The target was ABC-three component system middle component 6 from Clostridium, or possibly one domain of it. The binder, an antibody Fv, addressed a site of helices and loops that mixed acidic, basic and hydrophobic side chains.

Target sequence: MILPSKHVKLSESLIGLGAFIIELLNNEPMSLEDSWERFNKEYIDTEIIRKKHNIDTYIDAIMLLYMVGAIEINDKEELICI

Starting Fv: VH: EVQLQESGPSLVKPSQTLSLTCSVTGDSVSSNGFSWIRKFPGNKLEYMGYISFLGYTYYHPSLKSRISITRDTSKNQYYLQLNSVTTEDTATYYCARKKGEYWGQGTSVTVSS VL: DIVLTQSPATLSVTPGDSVSLSCRASQSVGYYLHWYQQKSHESPRLLIKYASQLESGIPSRFSGSGSGTDFTLSINSVETEDFGMYFCQQTDDYPYTFGGGTKLEIK

Binder residues are marked HC (heavy chain) or LC (light chain) and numbered sequentially along each chain; unmarked residues belong to the target. All structures and outcomes came from comparing computed models, and nothing was measured.

## Round 1: HC 32

HC Asn32Asp altered a CDR-H1 residue that only grazed Asn26. Predicted binding was essentially unchanged, and the starting design remained the running best. The aspartate was just as peripheral, so its charge probably had little to act on.

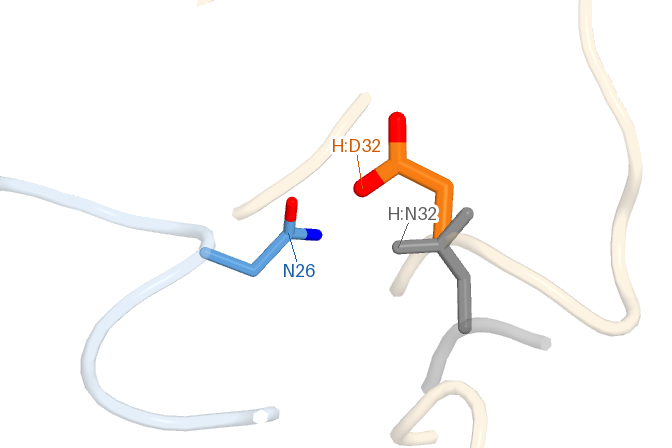
HC Asn32Asp beside Asn26, with the old side chain gray, the new one orange and target residues blue. Dashes in these pictures mark polar contacts in a single prediction; the discussion ignores those that don't recur across predictions.

## Round 2: HC 53 and LC 31

HC Phe53Ser/LC Tyr31Val replaced two aromatics. The CDR-H2 phenylalanine had rested against Ala19 and Glu23, its backbone hydrogen-bonding to Glu23, while the CDR-L1 tyrosine had lain against Glu28 and hydrogen-bonded to it.

Predicted binding held level, and the pair was not kept. HC Ser53 retained the backbone bond and added a side-chain hydrogen bond to Glu23, whereas LC Val31 made no lasting contact. A gain and a loss may have cancelled.

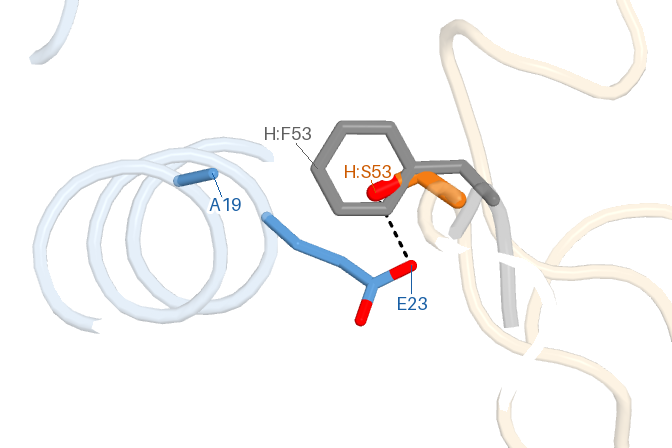
HC Phe53Ser with Ala19 and Glu23.

## Round 3: LC 94

LC Tyr94Ser removed a CDR-L3 ring that had leaned on Thr46. The change was predicted to stabilize the complex and entered the running best. The serine only brushed Thr46, and a salt bridge appeared between framework HC Lys64 and Glu47. Less bulk here may have let the Fv settle better against this loop.

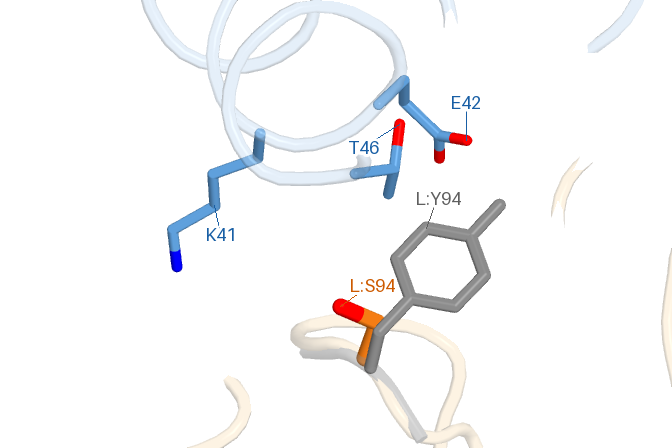
LC Tyr94Ser with Lys41, Glu42 and Thr46.

## Round 4: LC 93

LC Asp93Asn neutralized a CDR-L3 residue with no consistent target partner. It made no real difference to predicted binding and was dropped. The asparagine just reached Lys41, apparently too marginally to matter.

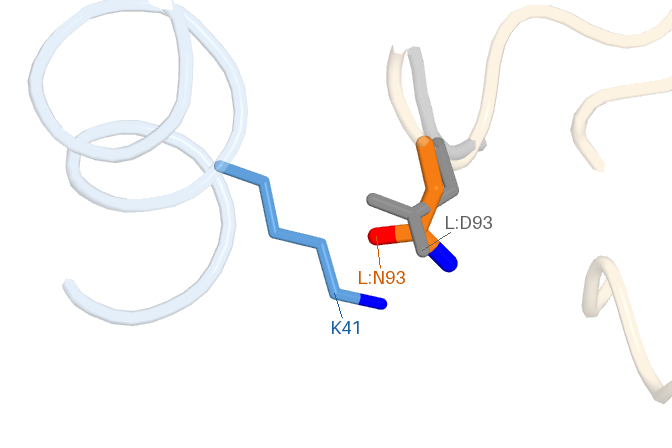
LC Asp93Asn near Lys41.

## Round 5: LC 32, 50 and 94

LC Tyr32Ala/Tyr50Gln/Ser94Asp touched all three light-chain loops. LC Tyr32 had hydrogen-bonded to Glu28 and lain against it and Arg38, LC Tyr50 had also flanked Glu28, and LC Ser94 had skimmed Thr46.

Predicted binding was far weaker, and the running best stood. The variant could not be placed reliably, so its contacts were unknown. Stripping the rings from around Glu28 was a plausible cause, but the three effects could not be separated.

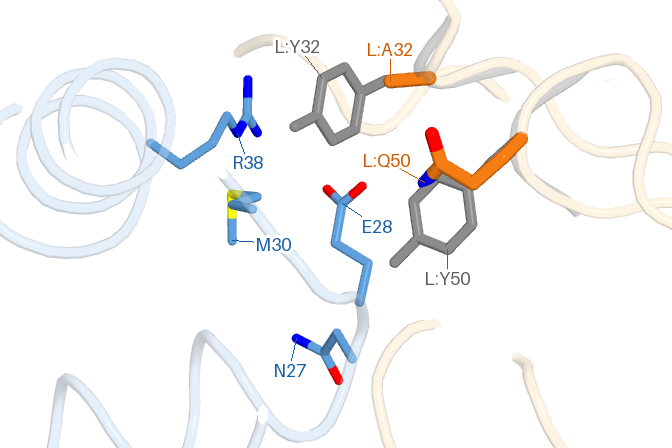
LC Tyr32Ala/Tyr50Gln laid onto the earlier design's pose, with Asn27, Glu28, Met30 and Arg38.

## Round 6: HC 33

HC Gly33Ser added a small side chain to CDR-H1, where the glycine had been at the fringe of Glu23. Predicted binding was stronger, and the change was carried forward. The serine itself hardly engaged Glu23, but HC Tyr50 switched its hydrogen bond from Glu23 to Glu42. The benefit was probably indirect, perhaps through the shape of the loop.

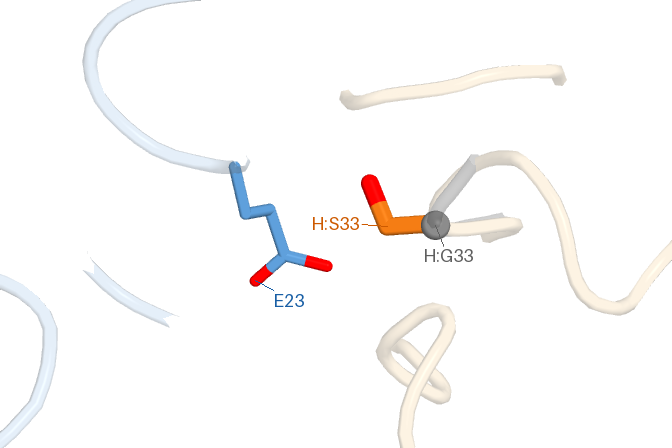
HC Gly33Ser beside Glu23.

## Round 7: HC 50

HC Tyr50Arg replaced the CDR-H2 tyrosine that now hydrogen-bonded to Glu42 and sat against Ile48. This was predicted to destabilize the complex and was discarded. The arginine formed a salt bridge with Glu42 but lost the Ile48 contact. A long, charged side chain may have fitted poorly here, especially with HC Lys99 already paired to that glutamate.

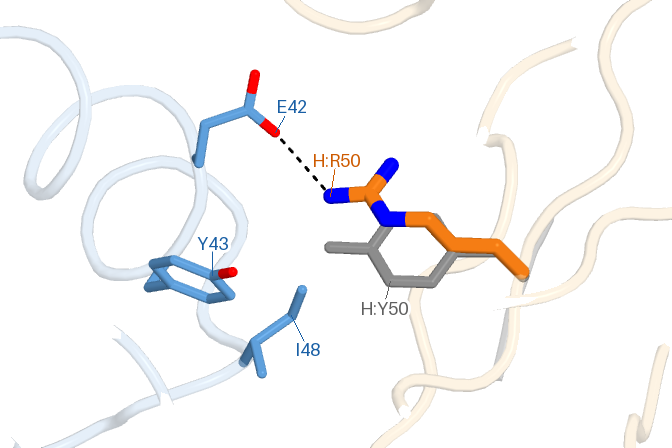
HC Tyr50Arg with Glu42, Tyr43 and Ile48.

## Round 8: HC 58

HC Tyr58Asp exchanged a CDR-H2 ring that had covered Thr46 and Ile48. The result was weaker predicted binding, so the tyrosine stayed. The aspartate reached only Ile48, and HC Tyr50 lost its bond to Glu42, although LC Asp92 gained contact with Lys41. A short carboxylate was probably poor cover for nonpolar surface on a loop that also carried Asp45 and Glu47.

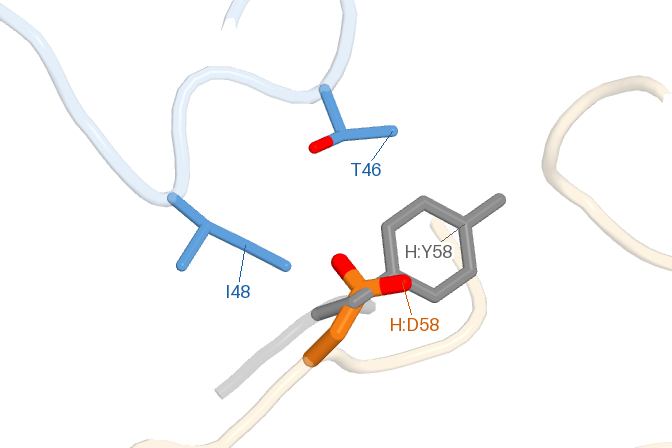
HC Tyr58Asp with Thr46 and Ile48.

## Round 9: LC 96

LC Tyr96Lys altered a CDR-L3 residue then in only light contact with Glu42 and Thr46. Predicted binding was weaker, and the change was rejected.

The lysine formed no salt bridge with Glu42. HC Lys99 lost its own bridge there and bonded to the Asn26 backbone instead, while the hydrogen bonds from HC Asn32 to Asn26 and from the HC Phe53 backbone to Glu23 disappeared. The extra positive charge may have displaced HC Lys99 and unsettled the heavy chain.

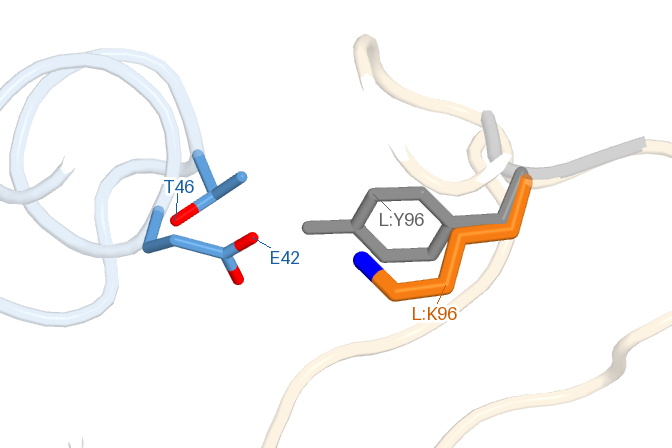
LC Tyr96Lys with Glu42 and Thr46.

## Round 10: LC 94

LC Ser94Thr added a methyl group to the serine that skimmed Thr46. The change was predicted to destabilize the complex, and serine was retained. The threonine pressed against Thr46, and HC Tyr50 lost its bond to Glu42. Since both tyrosine and threonine touched Thr46 more and fared worse than serine, this position seemed to need clearance.

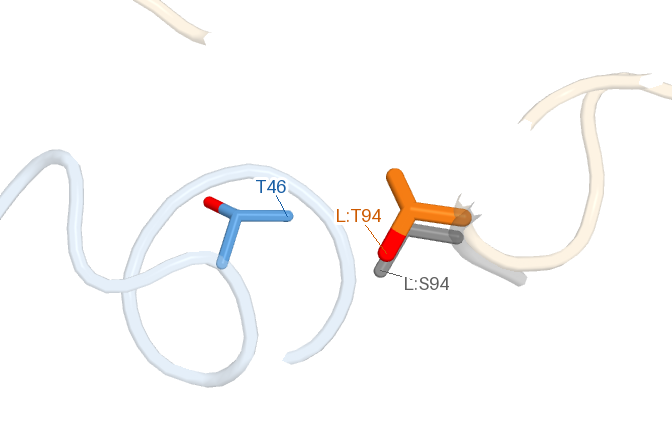
LC Ser94Thr beside Thr46.

## Round 11: HC 32, LC 32 and LC 92

This round combined HC Asn32Arg/LC Tyr32Lys/LC Asp92Trp. HC Asn32 had by now hydrogen-bonded to Asn26, and LC Tyr32 had spanned Glu28 and Arg38. LC Asp92, in CDR-L3, had formed salt bridges with Arg38 and Lys41 and a backbone hydrogen bond to Arg38.

Predicted binding was much weaker, and none of the changes was kept. No trustworthy binding geometry emerged. Losing both the ring and the carboxylate at Arg38 could explain this, though no single change could be blamed.

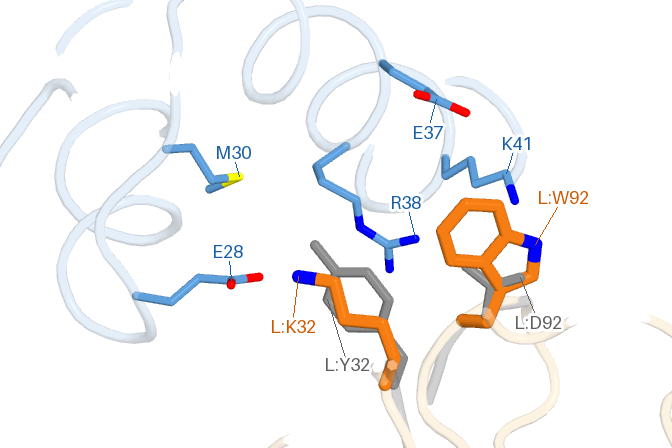
LC Tyr32Lys/Asp92Trp laid onto the earlier design's pose, with Glu28, Met30, Glu37, Arg38 and Lys41.

## Round 12: HC 53 and LC 31

HC Phe53Ser/LC Tyr31Lys revisited the phenylalanine lying on Ala19 and Glu23 and the tyrosine bonded to Glu28. Predicted binding was stronger, and both changes joined the running best.

HC Ser53 again hydrogen-bonded to Glu23 through backbone and side chain, and LC Lys31 formed a salt bridge with Glu28. The contrast with valine in round 2 suggested that giving Glu28 a charged partner helped, although the background had also changed between those rounds.

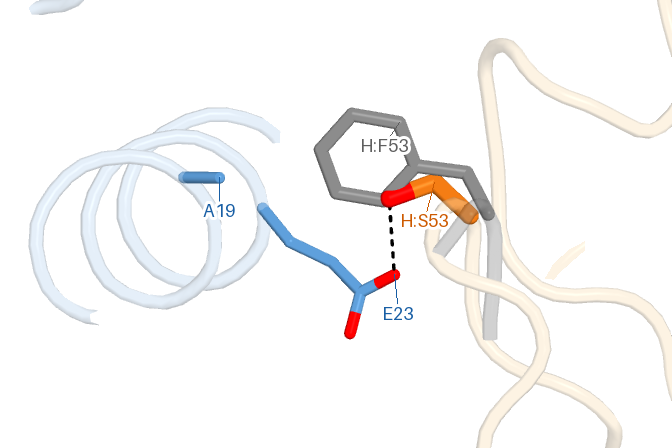
HC Phe53Ser with Ala19 and Glu23.

## Round 13: HC 32, LC 30 and LC 93

In HC Asn32Asp/LC Gly30Ser/LC Asp93Asn, the original residues had, respectively, hydrogen-bonded to Asn26, made no stable contact, and rested against Lys41. Predicted binding stayed about the same, leaving the running best in place.

HC Asp32 and LC Asn93 only grazed those partners, and LC Ser30 found none. HC Tyr50 and HC Tyr58 also drew away from Ile48, and HC Tyr56 from Ser11. The contacts did not explain why these losses cost so little.

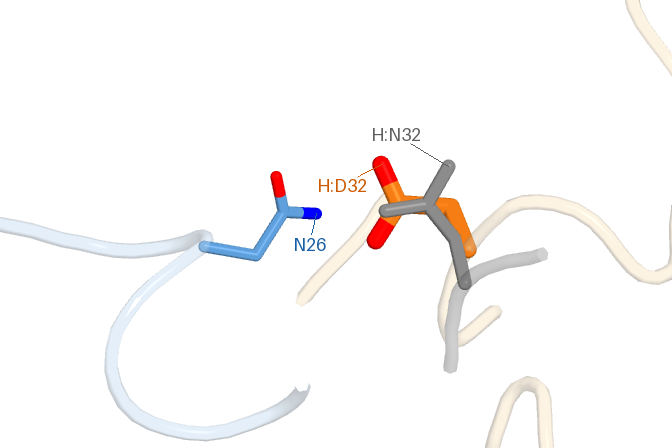
HC Asn32Asp beside Asn26.

## Round 14: HC 32, 53 and 54

HC Asn32Gly/Ser53Leu/Leu54Ile altered the hydrogen-bond partners of Asn26 and Glu23, along with the CDR-H2 leucine seated on Ala19 and Phe20. The set was predicted to destabilize the complex severely and was discarded.

HC Gly32 lost Asn26, and HC Leu53 kept its backbone bond but offered Glu23 only a nonpolar side chain. HC Ile54 still met Ala19 and Phe20 and gained a backbone bond to Glu23. The Fv shifted, however, separating HC Tyr50 from Glu42 and Ile48, and HC Tyr56 from Ser11. The combined changes had probably reseated the heavy chain less favorably.

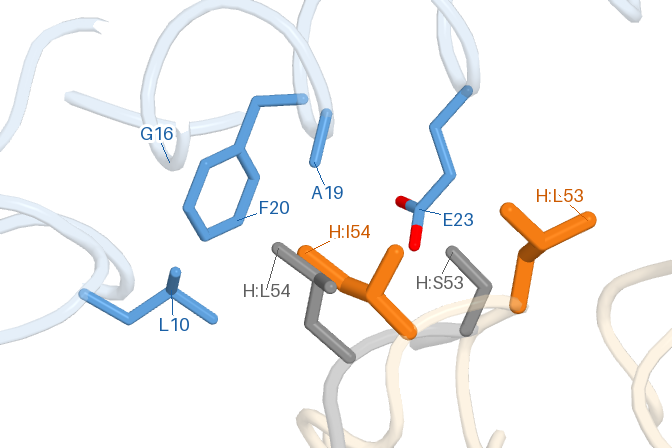
HC Leu54Ile/Ser53Leu with Leu10, Gly16, Ala19, Phe20 and Glu23.

## Round 15: HC 34, 50 and 52

HC Phe34Trp/Tyr50Asn/Ser52Gly came next. The CDR-H1 phenylalanine had made no regular target contact, the tyrosine had engaged Glu42 and Ile48, and the CDR-H2 serine had brushed Phe20 and Glu23. Together the changes were predicted to stabilize the complex, and all three were adopted.

Neither HC Trp34 nor HC Asn50 held on to the target, and HC Gly52 only approached Glu23. The HC Lys64 bridge to Glu47, which had lapsed, returned, but LC Tyr96 lost a hydrogen bond to Glu42 and LC Asp93 came close to the like-charged Asp45. These contacts did not account well for the gain. Repacking within the heavy chain was possible, with no one change isolated.

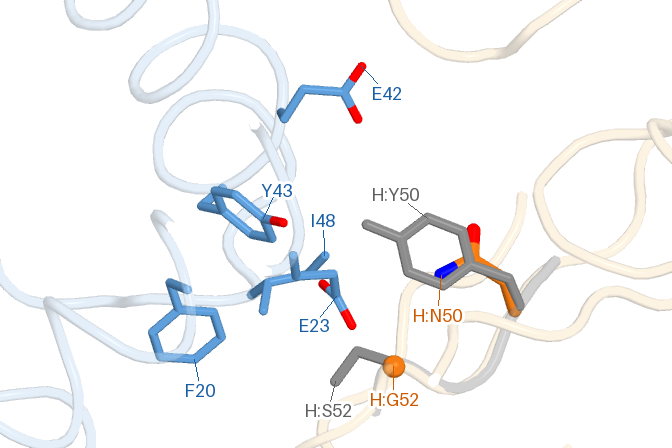
HC Tyr50Asn/Ser52Gly with Phe20, Glu23, Glu42, Tyr43 and Ile48.

## Round 16: LC 32

LC Tyr32Ala, this time alone, removed the ring that lay against Glu28 and Arg38 and hydrogen-bonded to Glu28. Predicted binding was far weaker, and the tyrosine was kept.

The alanine made no lasting contact. The LC Lys31 bridge to Glu28 also vanished, as did a hydrogen bond from HC Lys98 to the Asn26 backbone. The tyrosine thus appeared to support its neighbors' contacts too, and its loss may have contributed to the outcomes of rounds 5 and 11.

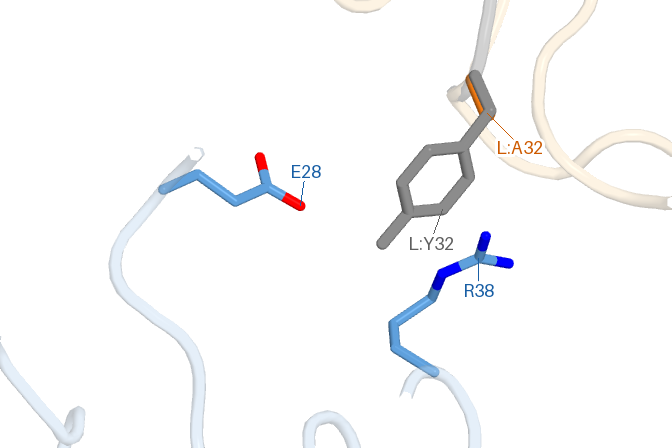
LC Tyr32Ala with Glu28 and Arg38.

## The resulting design

The best design came from round 15 and carried HC Gly33Ser/Phe34Trp/Tyr50Asn/Ser52Gly/Phe53Ser and LC Tyr31Lys/Tyr94Ser. Its interface was modelled with confidence, and its predicted binding was far stronger than at the start.

Final Fv: VH: EVQLQESGPSLVKPSQTLSLTCSVTGDSVSSNSWSWIRKFPGNKLEYMGNIGSLGYTYYHPSLKSRISITRDTSKNQYYLQLNSVTTEDTATYYCARKKGEYWGQGTSVTVSS VL: DIVLTQSPATLSVTPGDSVSLSCRASQSVGKYLHWYQQKSHESPRLLIKYASQLESGIPSRFSGSGSGTDFTLSINSVETEDFGMYFCQQTDDSPYTFGGGTKLEIK

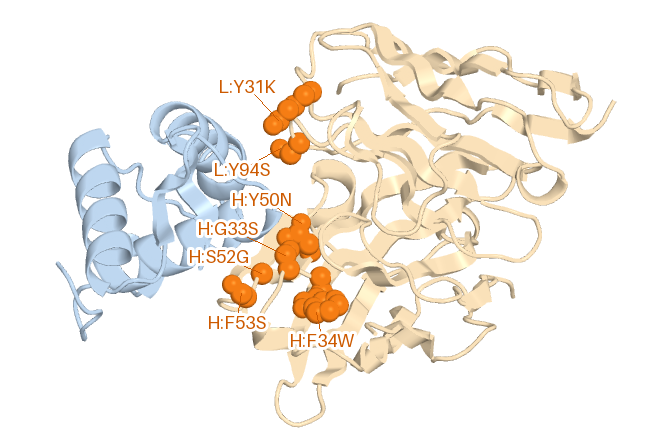
The final complex, with the target pale blue, the binder pale orange and side chains that differ from the start as orange spheres.

## What the predictions favored

On the light chain, the predictions most clearly favored keeping LC Tyr32 across Glu28 and Arg38. In the best design, LC Lys31 and LC Tyr50 also surrounded Glu28, while the acidic LC Asp92 paired with Arg38 and Lys41, although these were never tested singly.

On the heavy chain, the favored arrangement put a small hydrogen-bond donor, HC Ser53, at Glu23, with HC Leu54, HC Tyr56 and HC Tyr58 covering the largely nonpolar surface of Leu10, Ala19, Phe20, Thr46 and Ile48. HC Asn32 and HC Lys98 held Asn26, and HC Lys99 and HC Lys64 met Glu42 and Glu47. Serine was preferred at HC 33 and LC 94, despite little direct contact.

The predictions argued against more bulk at LC 94, aspartate at HC 58, and extra positive charge near Glu42 from HC 50 or LC 96. Matching this target's acidic residues with basic ones appeared useful only where the side chain fitted without disturbing existing contacts.